# Designing a minibinder against the phosphatase SixA

A histidine, flanked by an arginine and a glycine near the start of the chain, is the signature residue of phosphohistidine phosphatase SixA. The enzyme from an unclassified Oleiphilus is the target here, and the binder is a 93-residue miniprotein. All structures and outcomes below come from computer prediction, and none is measured.

Target sequence (possibly one domain of the protein): MKLFISRHGEASFYAESDFSRPLTERGVQQTSALAKEHLSILSEVSQIWVSPLLRAQQTAKVYQDQLKCDVHTKPFITPDSSPKQVLRQLNQAGIDNVLLVSHQPLVGDLVSLLVEGNTYQPHPFITSELVVLELELMEAGLAYLHQDLIPH

Starting binder sequence: MKILKKAFEEVREALKDLKDPEIKVLEFRGFLFMPVRYKFKLKDLDKIKEIVEKLKDIQEKYPDVVVDQNIHKLSEDEYIIYIDVAGEIKNNQ

Each variant makes one replacement in the best design so far and is compared with that design.

## Y82Q

Y82Q worsens the predicted affinity for the target. Binder Tyr82, in the fourth strand, rests against target Gln104 and Pro105. With glutamine there, the binder can no longer be placed confidently on the target. The broad ring probably covers the proline better than a flexible, polar side chain can. Tyr82 stays.

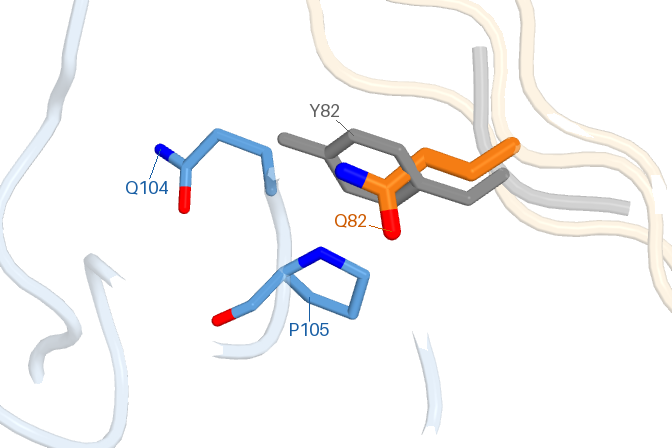
Y82Q beside target Gln104 and Pro105, with the old side chain in gray, the new one in orange and target residues in blue. Here and below, any dashes link polar atoms that lie close in one sampled model; only those that persist from model to model count as bonds in the text.

## L55I

Against the target, L55I makes for an essentially unchanged binder in the prediction. Binder Leu55, in the second helix, only grazes target Phe13, and isoleucine makes no consistent contact. The hydrogen bond from binder Gln69 to target Arg21 also disappears, at no evident cost. The position seems peripheral enough to accept either isomer, and leucine is retained.

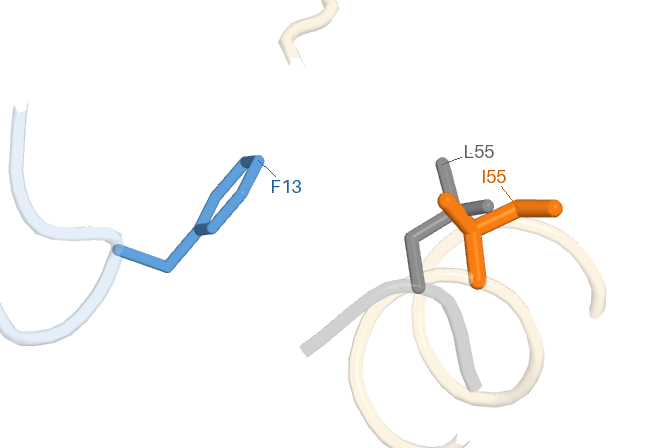
L55I with target Phe13.

## R37S

Relative to the best design so far, R37S gives a binder of about equal predicted affinity. Binder Arg37, in the second strand, just brushes target Pro105 and Asp109, while serine has no lasting contact. Elsewhere, binder Leu55 settles against target Phe13, and binder Tyr82 leaves target Gln104. The arginine appears to contribute little, but the replacement brings no gain and is dropped.

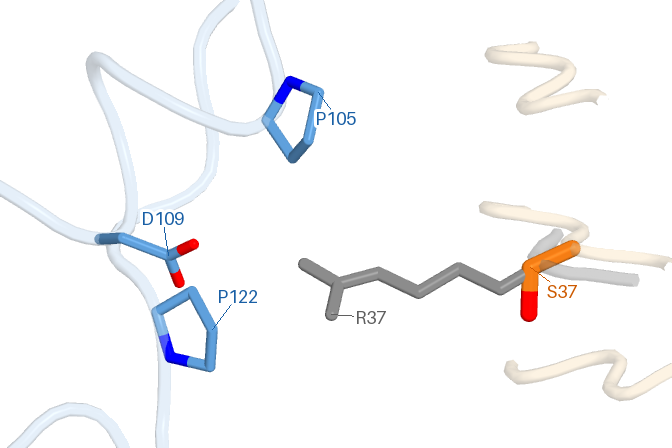
R37S with target Pro105, Asp109 and Pro122.

## F31G

With F31G introduced, the computed affinity falls. Binder Phe31, in the second strand, lies against target Ile126 and Ile150, a hydrophobic pair well suited to an aromatic ring. The glycine variant has no reliable bound position. Removing the side chain presumably leaves both isoleucines uncovered and may also loosen the strand. Phe31 stays.

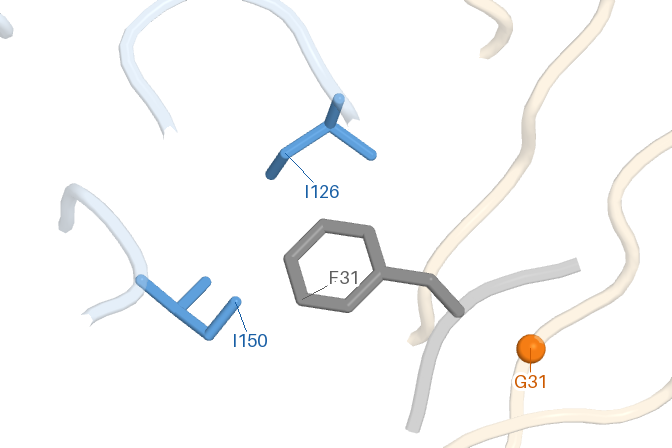
F31G with target Ile126 and Ile150.

## R29V

R29V greatly worsens the predicted affinity. Binder Arg29, in the loop between the first two strands, lies along target Asp148 and forms a salt bridge with it. Valine has neither the charge nor the reach for this, which may be why the modelled complex becomes uncertain. The arginine is kept.

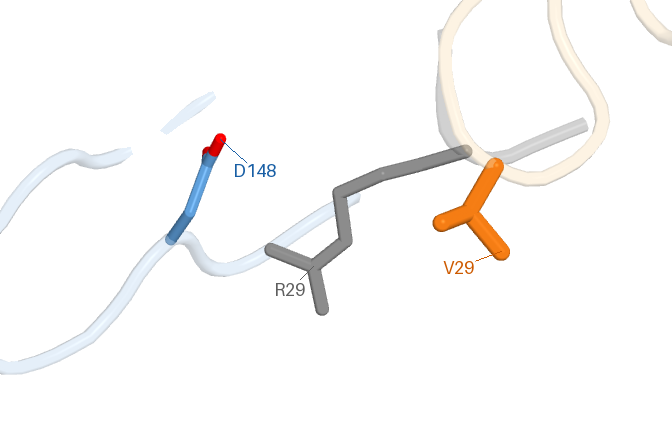
R29V with target Asp148, the variant laid onto the earlier design's pose.

## Q69L

Against the target, Q69L makes for a far better predicted binder. Binder Gln69, in the third strand, contacts target Phe13 and makes a backbone hydrogen bond to target Arg21. Leucine keeps both interactions, so the contacts alone do not explain the gain. A likely reason is that leucine offers the phenyl ring a nonpolar surface and spares the cost of burying an amide. This variant becomes the best design so far, and Leu69 is carried forward.

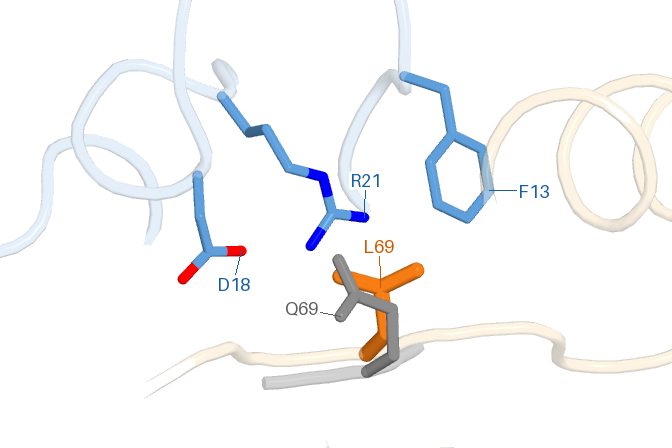
Q69L with target Phe13, Asp18 and Arg21.

## F28I

Relative to the Leu69 design, F28I gives a poorer predicted binder. Binder Phe28, in the first strand, sits against target His123 and Pro124, whereas isoleucine only skims the proline. A hydrogen bond between binder Asp68 and target His8, the signature histidine, is lost as well. The contacts do not establish which change, if either, is responsible. Phe28 stays.

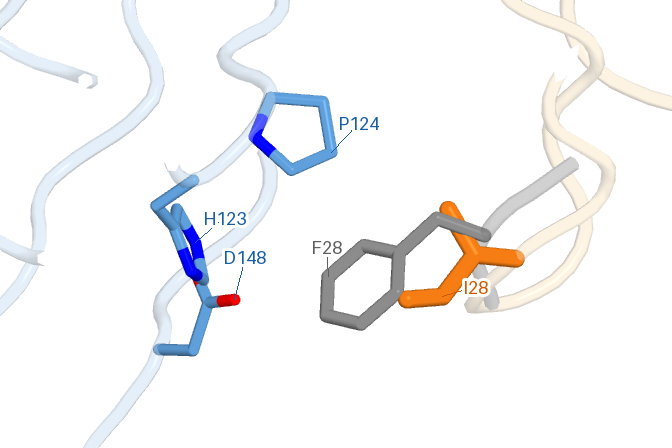
F28I with target His123, Pro124 and Asp148.

## Y82Q in the Leu69 design

With Y82Q introduced into this design, the computed affinity falls sharply. Binder Gln82 still reaches target Pro105 but lacks the tyrosine's contact with Gln104, and binder Arg29 loses a salt bridge to target Glu129. Glutamine thus fares worse in both backgrounds, which suggests that the ring gives this surface support that a slender amide cannot. Tyr82 is again retained.

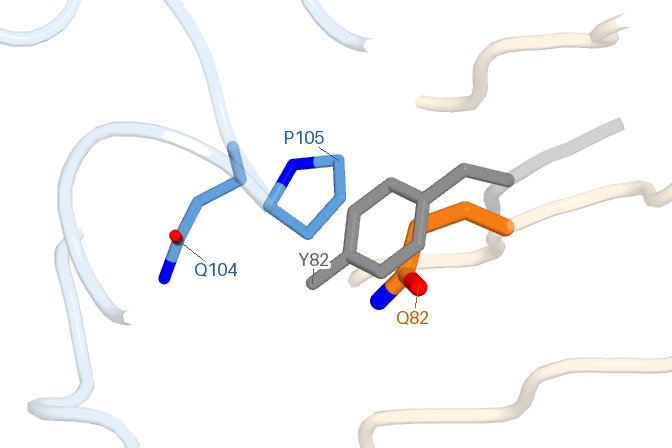
Y82Q in the Leu69 design, with target Gln104 and Pro105.

## F33D

F33D worsens the predicted affinity by a wide margin. Binder Phe33, in the second strand, covers target Pro124 and Ile126, while aspartate makes only glancing contact with Pro124 and Phe125. The disturbance spreads: binder Leu26 leaves target Pro124, and binder Arg29 loses its salt bridge to target Glu129 and its packing against Asp148. A short, charged side chain is probably a poor match for this nonpolar patch. Phe33 stays.

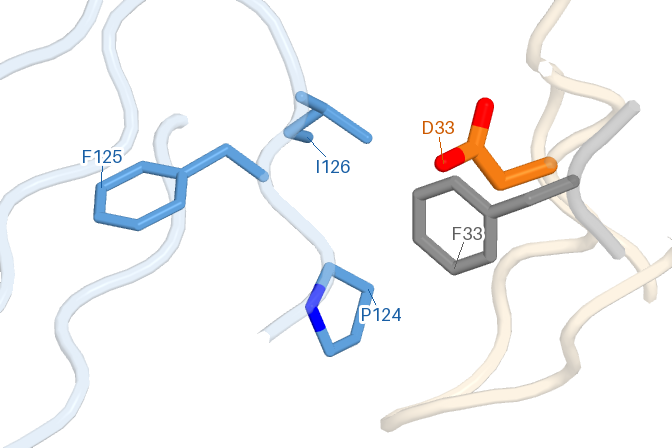
F33D with target Pro124, Phe125 and Ile126.

## F28A

Against the target, F28A leaves predicted binding about unchanged. Like isoleucine, alanine gives up the ring's contact with target His123 and only just reaches Pro124. Binder Lys56 also parts from target Tyr14. Since alanine is tolerated, loss of the ring cannot by itself explain the isoleucine result. The branched shape of isoleucine may fit poorly here, though the contacts do not show this. Phe28 is kept.

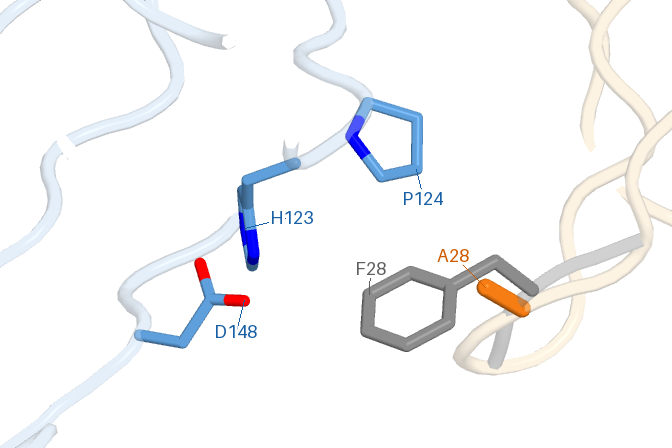
F28A with target His123, Pro124 and Asp148.

## F31V

Relative to the best design so far, F31V gives a far poorer predicted binder. As with glycine, no dependable complex emerges once binder Phe31 is taken away from target Ile126 and Ile150. Valine is hydrophobic and favors strands, so those properties seem insufficient. Together, the two variants suggest that spanning the isoleucines takes a large side chain. Phe31 remains.

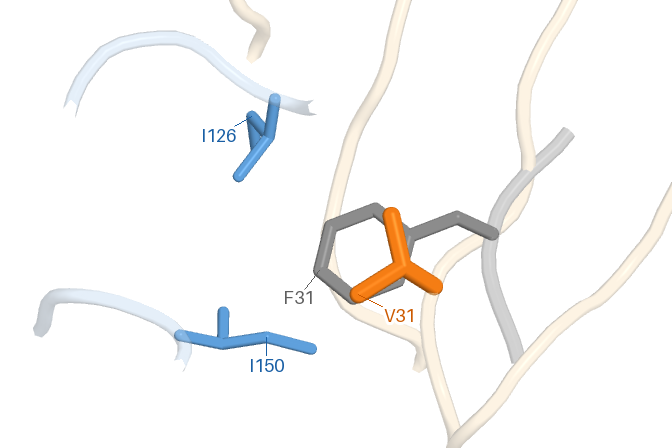
F31V with target Ile126 and Ile150.

## K56G

With K56G introduced, the computed affinity rises. Binder Lys56, in the second helix, lies against target Phe13 and Tyr14, and glycine keeps only a faint contact with Phe13. Its neighbors, however, gain contacts: binder Leu55 with target Phe13, binder Gln59 with target Glu10, and binder Glu60 with target Tyr14. Although glycine usually destabilizes a helix, removing the long lysine may let this one sit closer to the target loop. The variant becomes the best design so far, with Gly56 carried forward alongside Leu69.

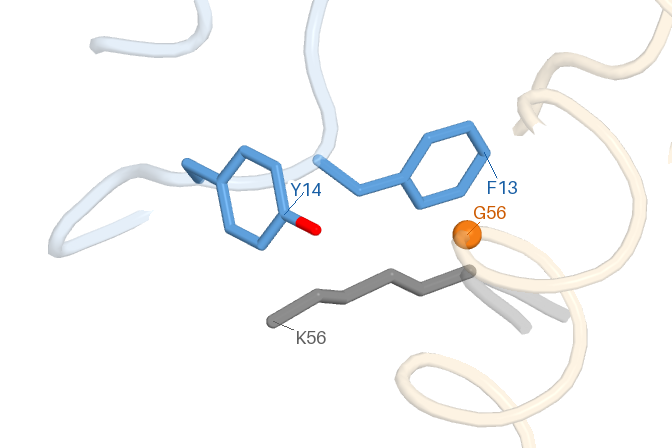
K56G with target Phe13 and Tyr14.

## N70A

N70A roughly maintains the predicted affinity. Binder Asn70, in the third strand, touches target Pro79 and hydrogen-bonds to the backbone of target Gln104. Alanine keeps only the proline contact, while binder His72 gains a hydrogen bond to target Asp80. The new bond may offset the lost one, or the original may be worth little. Asn70 is retained.

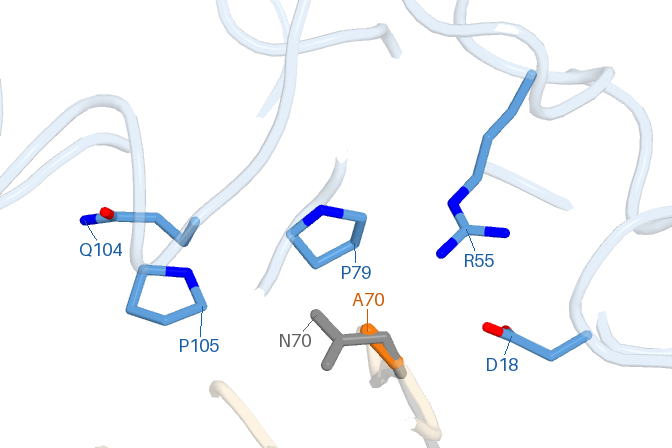
N70A with target Asp18, Arg55, Pro79, Gln104 and Pro105.

## H72M

Against the target, H72M makes for a binder of much the same predicted strength. Binder His72, in the third strand, rests on target Asp80. The flexible methionine reaches both Asp80 and Pro79, and binder Asn70 gains a hydrogen bond to target Arg55. Added contacts evidently need not improve a design, perhaps because these lie near the rim of the interface. His72 stays.

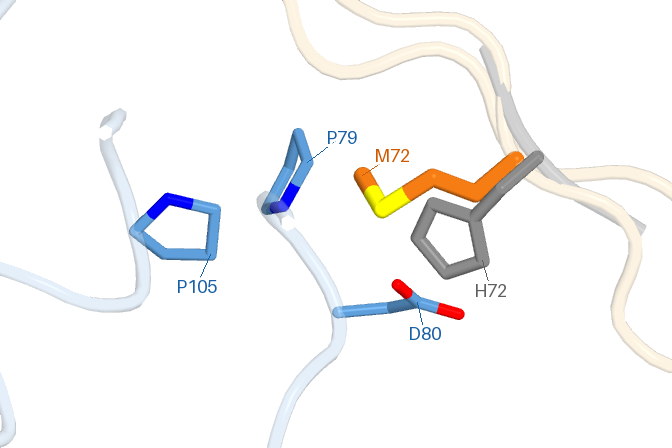
H72M with target Pro79, Asp80 and Pro105.

## Q59H

Relative to the best design so far, Q59H gives a roughly equivalent predicted binder. Binder Gln59, in the second helix, contacts target Glu10 and Phe13 and hydrogen-bonds to the backbone of target Ala11. Histidine keeps the Phe13 contact and hydrogen-bonds to Glu10 instead. Binder Asp64 gains a salt bridge to target Arg26, and binder Tyr82 regains target Gln104, but binder Leu55 and Glu60 lose their packing against target Phe13 and Tyr14, respectively. Gains and losses appear to balance, and Gln59 is kept.

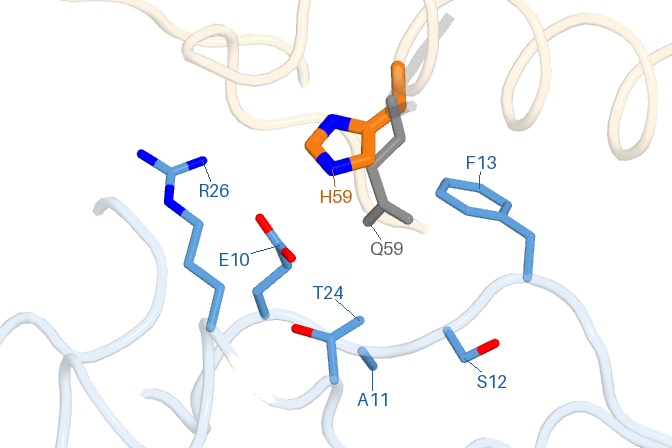
Q59H with target Glu10, Ala11, Ser12, Phe13, Thr24 and Arg26.

## K56G/Q69L

The best design overall is K56G/Q69L. It is predicted to bind far better than the starting design, and its interface is modelled with confidence.

Final binder sequence: MKILKKAFEEVREALKDLKDPEIKVLEFRGFLFMPVRYKFKLKDLDKIKEIVEKLGDIQEKYPDVVVDLNIHKLSEDEYIIYIDVAGEIKNNQ

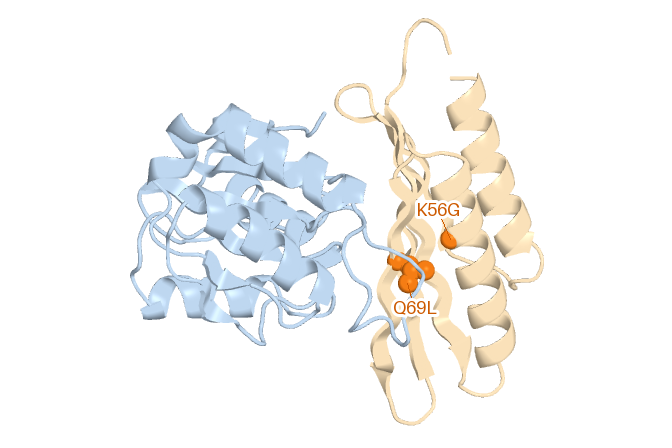
The final complex, with the target in pale blue, the binder in pale orange and the K56G/Q69L replacements as orange spheres.

## What this target wants from a binder

The predictions favor nonpolar cover for target Phe13. Leucine at binder position 69 brings the largest gain, and binder Val52, Leu55 and Val67 also meet this ring. At binder position 56, glycine is preferred to lysine, apparently because it makes room for the neighboring residues.

They also favor large aromatic side chains at three binder positions: Phe31 against target Ile126 and Ile150, Phe33 against the target's Pro124 to Ile126 stretch, and Tyr82 against target Pro105. Binder Arg29 supplies a long, positive side chain for target Glu129 and Asp148. Binder Asp68 pairs with target Arg7 and Arg21, and binder Asp84 with Arg7, although no variant tests either aspartate.

The replacements to avoid, on these predictions, are glycine or valine at binder position 31, aspartate at 33, glutamine at 82, valine at 29 and isoleucine at 28. Position 28 does accept alanine, and binder positions 37, 55, 59, 70 and 72 each tolerate the one alternative tried, with little change in predicted affinity.